Nanobody mutations at the surface of a Rhizobium DUF7674 protein

The target is a DUF7674 family protein from Rhizobium, and its sequence here may cover just one domain: MFEPLLEADPSFREKWERFQNEYRSEDELPLYLALSDFARHLIENLETGNTLRFDGIFDVVERWHVDGDPYVQEAATIGLLEDLQNTNLHREKTCPEDFLPWLRPATRVWWARVHEFWGSDTKPIGAL

The site combines several helices with the loop at the target's C-terminal end. The binder is a nanobody (VHH) that starts as: QVKLQQSGGGLVQPGGSLRLSCAASESFGYNNRLGWYRQAPGNQRELVATINLKGFTKYADSVKGRFTISRDNAKNTVYLQMNNLEPGDTAVYYCNLRRLYGTLSITDYWGQGTQVTVSS

Predicted structure:
Amino acid sequence: MFEPLLEADPSFREKWERFQNEYRSEDELPLYLALSDFARHLIENLETGNTLRFDGIFDVVERWHVDGDPYVQEAATIGLLEDLQNTNLHREKTCPEDFLPWLRPATRVWWARVHEFWGSDTKPIGAL
Amino acid sequence: QVKLQQSGGGLVQPGGSLRLSCAASESFGYNNRLGWYRQAPGNQRELVATINLKGFTKYADSVKGRFTISRDNAKNTVYLQMNNLEPGDTAVYYCNLRRLYGTLSITDYWGQGTQVTVSS
Repeated sequence: MFEPLLEADPSFREKWERFQNEYRSEDELPLYLALSDFARHLIENLETGNTLRFDGIFDVVERWHVDGDPYVQEAATIGLLEDLQNTNLHREKTCPEDFLPWLRPATRVWWARVHEFWGSDTKPIGAL
Repeated sequence: QVKLQQSGGGLVQPGGSLRLSCAASESFGYNNRLGWYRQAPGNQRELVATINLKGFTKYADSVKGRFTISRDNAKNTVYLQMNNLEPGDTAVYYCNLRRLYGTLSITDYWGQGTQVTVSS
């Protein structure tokens, strides 16, 4: 999961290796936490105009949604896309929609579902 | 089928406090959004507060600073602490669990509702 991402963005490798060392004794790697850190990394790069690697990064994210097993797909969506949509993580210079030019077709579908997932639109009570 | 059992409502004076609880029949997962909605007579249901396992919270503007959503994963329970209650907070409160599945499906589960009444 992460090795293709680190090839697309080597600048995250040091943080990734620190993360792995911190959790090396765990039975399961907490990918949601690692992807949350990566989301903040991407937002910082967006805000400073450092987007040269975004095409390669979002090609990897697209492969996660297309070829990943259900766990990989869920982690890519809830771990990464959800945080990219969190307006509290963006400063004055950016908003979540600034990522739209880099979203590939499958990623756009999952991106739209995250919006719906966090929306207030629900059916009335009584559907029990 | 996830079942949500609510408790903790009642009658309180303005400025008082109440704590709502909602116990789920299953463990919470990262693909879950937990929340509280409310509906006053004659009004549409409105979202009050949400939380996920990463600790992200959202609140309606009308309750910010007064209400706090929290969870206890070991007990499969979500809470709403309501402080400085106002008559406008009078409503039936519904607990909600929403799941996003790897099939792009979104499913909602609802509690039975708990009446909260704020009156002098």

All structures and outcomes are computed rather than measured, with effects on binding predicted from modelled interfaces. Residues are numbered sequentially along each chain, without an antibody numbering scheme.

Step 1 tries N52S+Y101V+G102S+I106V on the starting design. In the binder's CDR2, N52 hydrogen-bonds to target E82 and rests against W118. In CDR3, I106 lies against target R113, E116 and F117, while Y101 grazes target W110 and G102 grazes target Q73 and W110. The combination is predicted to impair binding severely. No reliable pose emerges, so the new contacts are unknown. Shortening two engaged side chains, N52 and I106, is a plausible cause, but the four effects cannot be separated.

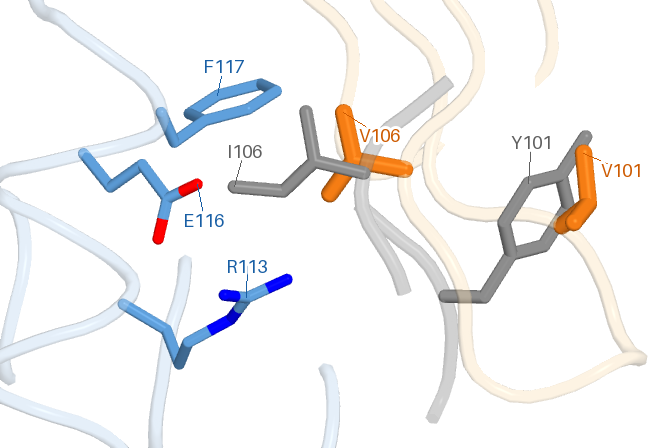
I106V and Y101V laid onto the earlier pose near target R113, E116 and F117, with old side chains gray, new ones orange and target residues blue. In every panel, a dashed line is a polar contact in that particular model; the description keeps to bonds found in a majority of the models.

Step 2 is R33V in CDR1. The arginine hydrogen-bonds to the backbone of target F117, W118 and G119 and leans on both aromatic residues. The modelled interface deteriorates, and the variant's placement is uncertain. Valine is short and has no side-chain donors, so it probably cannot hold the backbone where this target helix ends.

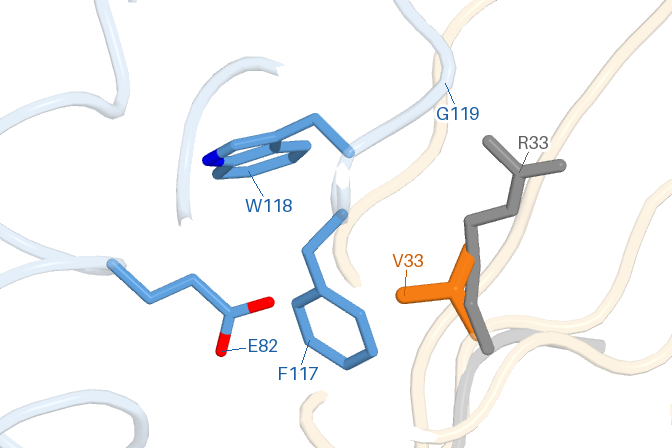
R33V with target E82, F117, W118 and G119.

In step 3, R98D replaces a CDR3 arginine that contacts target F117 and hydrogen-bonds to the backbone of E116, F117, G119 and D121. This is predicted to impair binding greatly, leaving no dependable pose. Aspartate likely both removes the bonds and brings negative charge toward carbonyl oxygens that favor a positive partner.

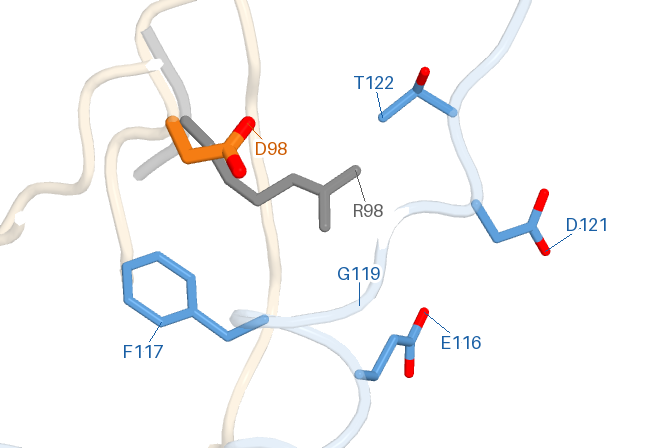
R98D laid onto the earlier pose, with target E116, F117, G119, D121 and T122.

Step 4, Y101W, enlarges a CDR3 residue that only brushes target W110. Predicted binding is essentially unchanged, and the starting design remains the best so far. The tryptophan makes the same glancing contact, suggesting that the larger ring finds little more surface to use.

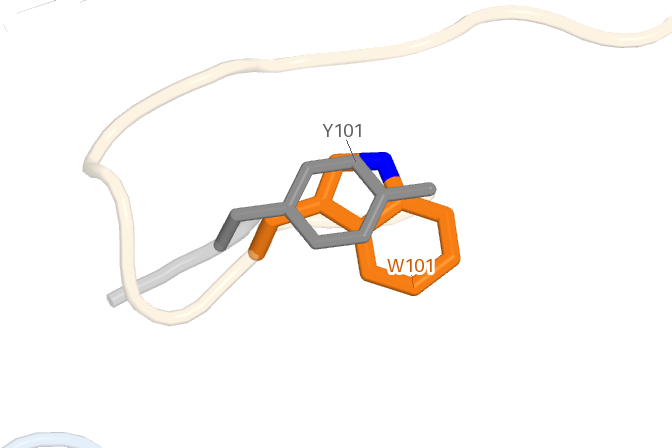
Y101W, with no target residue close enough to be drawn.

Step 5 makes L104G in CDR3. The leucine sits against target V109, W110 and R113, and its backbone hydrogen-bonds to R113. The modelled interface improves, and L104G is carried forward. Glycine keeps the backbone bond but gives up the side-chain packing, and binder R33 loses its bond to the backbone of target W118. These contacts do not explain the gain, although glycine may let the loop bend with less strain.

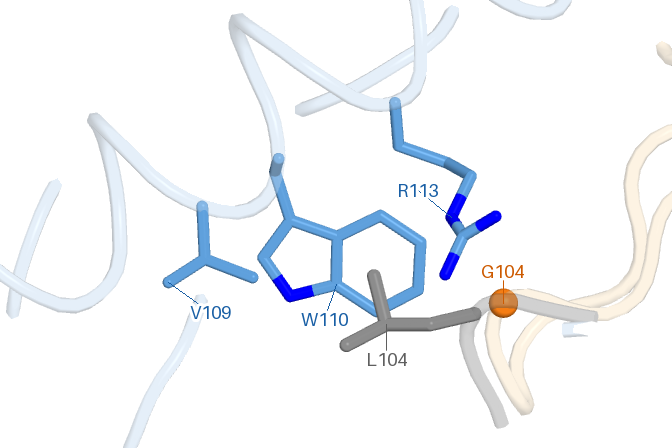
L104G with target V109, W110 and R113.

Step 6 adds Y30I+N31S+F56Y+T103D. In CDR1, Y30 contacts target Y32 and N31 contacts target E74. F56 in CDR2 lies against target D83 and N86, and T103 in CDR3 skims target W110 and L128. The set is predicted to impair binding and is dropped.

In this variant, binder I30 touches target Y32, E74 and I78, S31 hydrogen-bonds to target E74, and K54 gains contact with target Y32. Binder Y56 shifts to target R40 and L89, hydrogen-bonding to R40. Meanwhile, binder R33 and R98 both lose their bonds to the backbone of target G119, and binder L47 leaves target S120. The new contacts seem not to repay a looser hold on the target's loop, though no single mutation can be blamed.

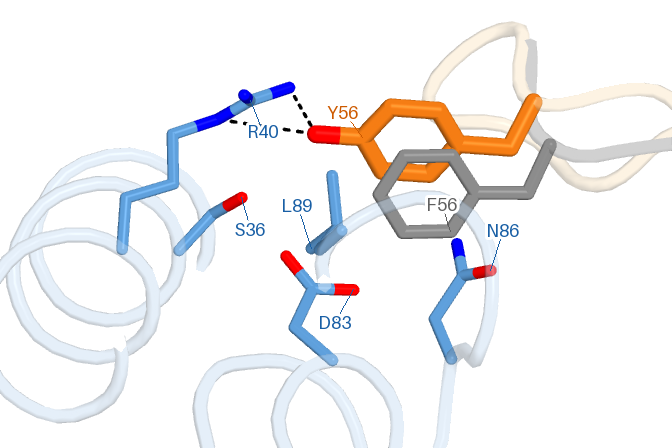
F56Y with target S36, R40, D83, N86 and L89.

Step 7 combines G29P+N32E+Y101G+T103D. In CDR1, G29 has no lasting target contact and N32 lightly touches target F117. Binder Y101 and T103 graze target W110, with T103 also near target L128. The modelled interface deteriorates sharply, and no trustworthy pose remains. Since little direct contact is at stake, altered loop shape is a reasonable guess: proline restricts the backbone, while glycine loosens it.

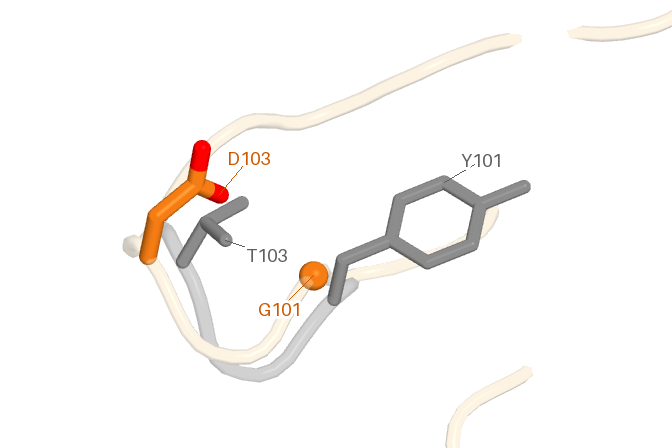
T103D and Y101G, with no target residue near enough to be drawn.

Step 8 tests Y30T, replacing the CDR1 ring that rests on target Y32. It is predicted to impair binding strongly, and the variant cannot be placed with confidence. Isoleucine kept this contact in step 6, albeit alongside other mutations, so threonine may be too small or too polar for the position.

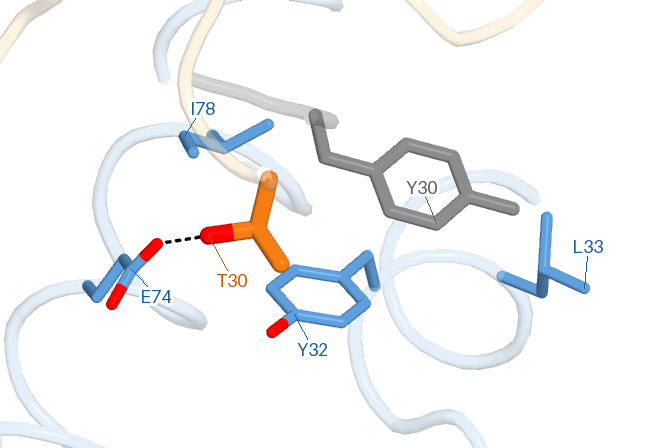
Y30T with target Y32, L33, E74 and I78.

Step 9 is T50Q, at a CDR2 residue that sits against target W118. Predicted binding stays about level, and the mutation is not kept. Glutamine preserves the contact and adds a hydrogen bond to the W118 backbone. The cost of ordering and desolvating a longer polar side chain may cancel the benefit of that bond.

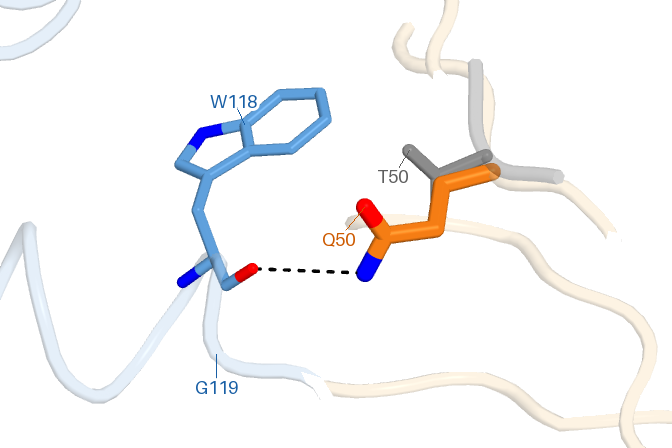
T50Q with target W118 and G119.

In step 10, D108V changes a CDR3 aspartate that has only marginal contact with target T122 and K123. The modelled interface deteriorates greatly, with no reliable pose. Such light contacts do not account for the loss. The aspartate might complement the charge of target K123 or support the shape of CDR3.

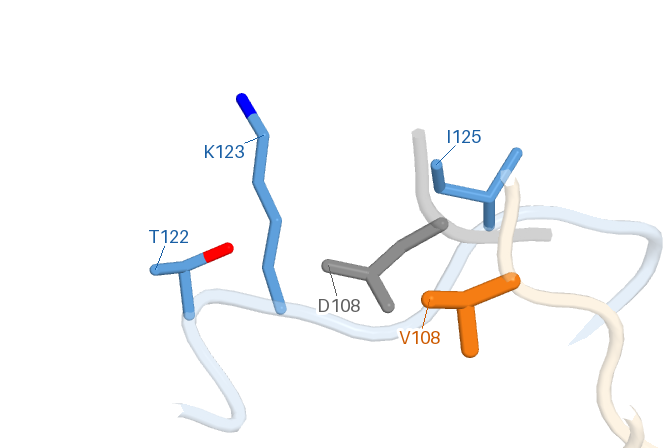
D108V with target T122, K123 and I125.

Step 11 tries D108M, putting a longer, unbranched side chain in place of the same aspartate beside target T122 and K123. This is predicted to impair binding severely, and the pose is again unresolved. Two differently shaped hydrophobic residues fare alike, which points to the loss of the carboxylate more than to valine's branching.

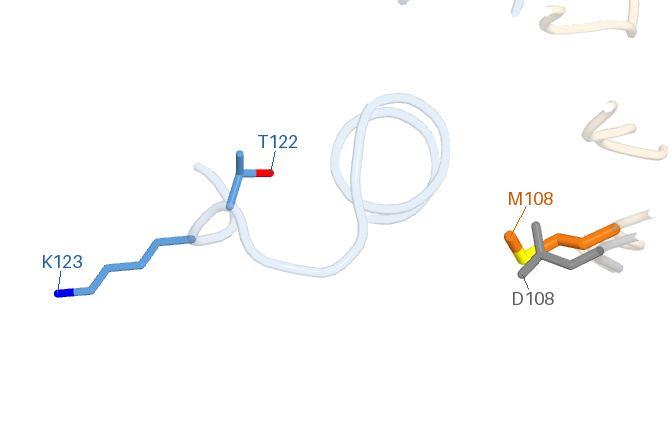
D108M with target T122 and K123.

Step 12 makes G102T in CDR3, where the glycine brushes target Q73, E74 and W110. The mutation is predicted to improve binding and joins L104G in the best design so far. Threonine settles against target P70, while binder N31 loses contact with target E74. A small side chain here may give the loop a new resting point and limit its motion.

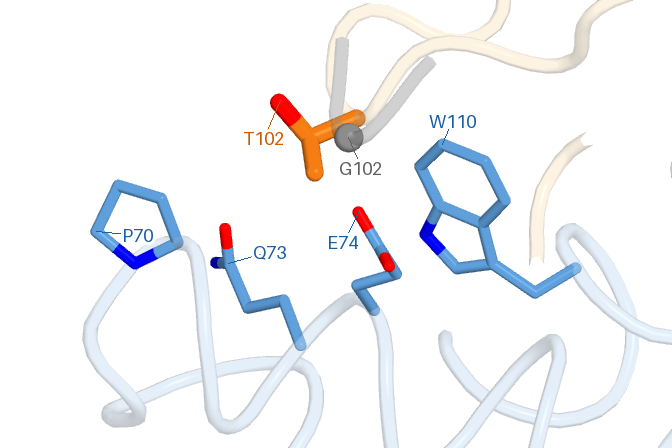
G102T with target P70, Q73, E74 and W110.

Step 13 introduces F28I+G29T+N32E+T103D. Binder F28 and G29 have no persistent target contact, N32 grazes target F117, and T103 grazes target W110. The modelled interface improves, and all four mutations are carried forward.

The new residues touch the target no more than the old ones. Elsewhere, binder F56 gains contact with target W118, and binder K58 hydrogen-bonds to target S120 and the W118 backbone, while binder I106 leaves target R113. The benefit therefore looks indirect and cannot be assigned to one mutation. N32E and T103D also appeared in step 7, so suspicion there shifts toward G29P, Y101G or the combination.

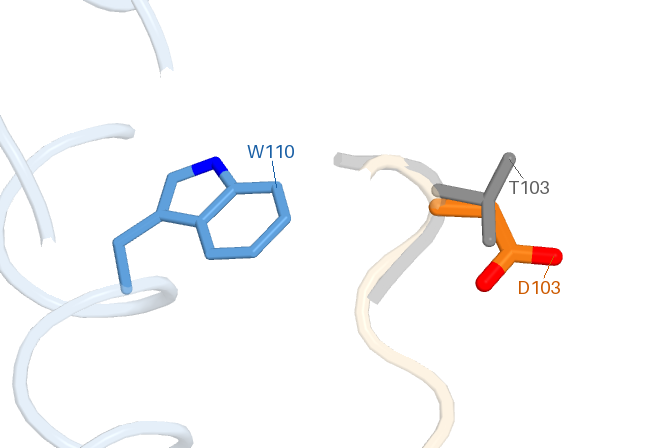
T103D with target W110.

Step 14 is F56L, at the CDR2 ring that now lies across target E82, D83, N86 and W118. It is predicted to impair binding, so phenylalanine stays. Leucine touches the same residues, and binder R98 gains a bond to the backbone of target E116. However, binder Y37 and K58 lose their hydrogen bonds with target S120, and R98 loses contact with target K123. The flat ring may seat the nanobody in a way that keeps the target's loop engaged.

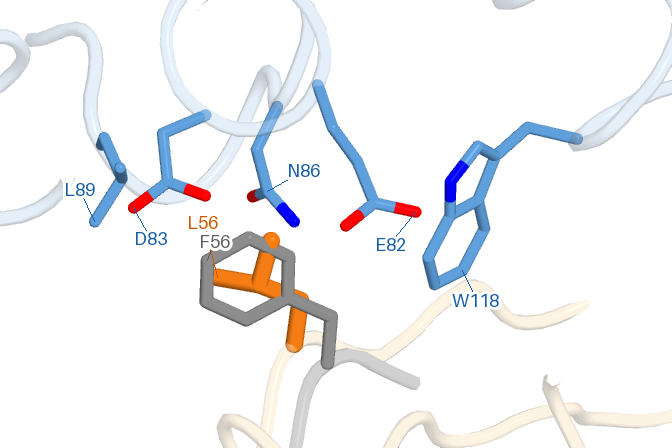
F56L with target E82, D83, N86, L89 and W118.

Step 15 tests Y101G alone, removing the CDR3 ring that skims target W110. Predicted binding is about the same, and tyrosine is retained. Glycine remains in faint contact with that residue. Together with Y101W, this suggests that the side chain matters little here. It also makes G29P the likeliest cause of the step 7 result, although that mutation is never tested alone.

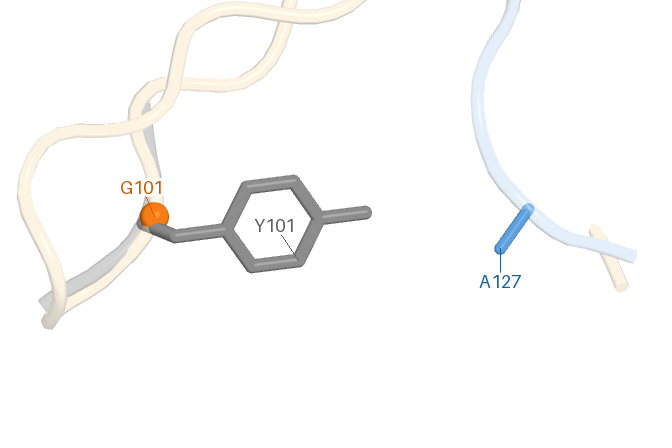
Y101G with target A127.

The best design overall carries F28I+G29T+N32E+G102T+T103D+L104G. Together these are predicted to improve binding greatly over the start, and the interface is modelled with confidence. Its sequence is: QVKLQQSGGGLVQPGGSLRLSCAASESITYNERLGWYRQAPGNQRELVATINLKGFTKYADSVKGRFTISRDNAKNTVYLQMNNLEPGDTAVYYCNLRRLYTDGSITDYWGQGTQVTVSS

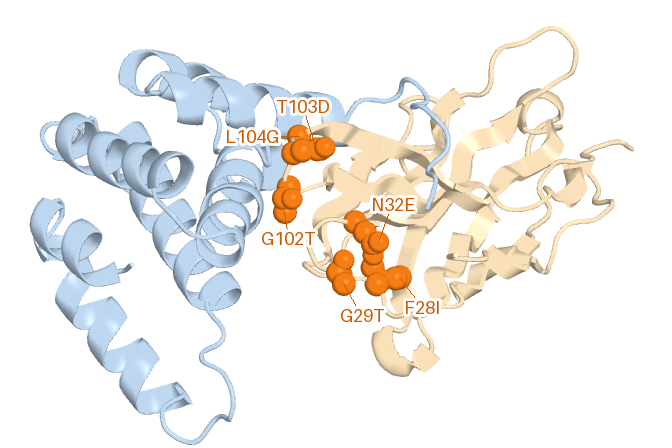
The whole final complex, with the target pale blue, the binder pale orange and side chains that differ from the start as orange spheres.

The predictions favor a binder that holds target F117, W118 and the loop after them. Binder R33 and R98 supply long, positive side chains that bond to the backbone there, supported by K58, I106 and framework Y37. Aspartate is favored at binder position 108, which in the final model hydrogen-bonds to the backbone of target K123 and pairs backbone to backbone with target P124 and G126.

On the neighboring helices, the models favor tyrosine at binder position 30 against target Y32, and phenylalanine at 56 across target E82, D83, N86 and W118. Binder N52 hydrogen-bonds to target E82 and binder K54 forms salt bridges with E82 and D83, though neither is tested alone. In CDR3, threonine at 102 and glycine at 104 are preferred, while 101 tolerates both tryptophan and glycine.

The predictions argue against short replacements for either arginine, hydrophobic residues at 108, threonine at 30, leucine at 56 and, less certainly, proline at 29. Extra contacts appear to be a poor trade when they loosen the modelled hold on the target's C-terminal loop.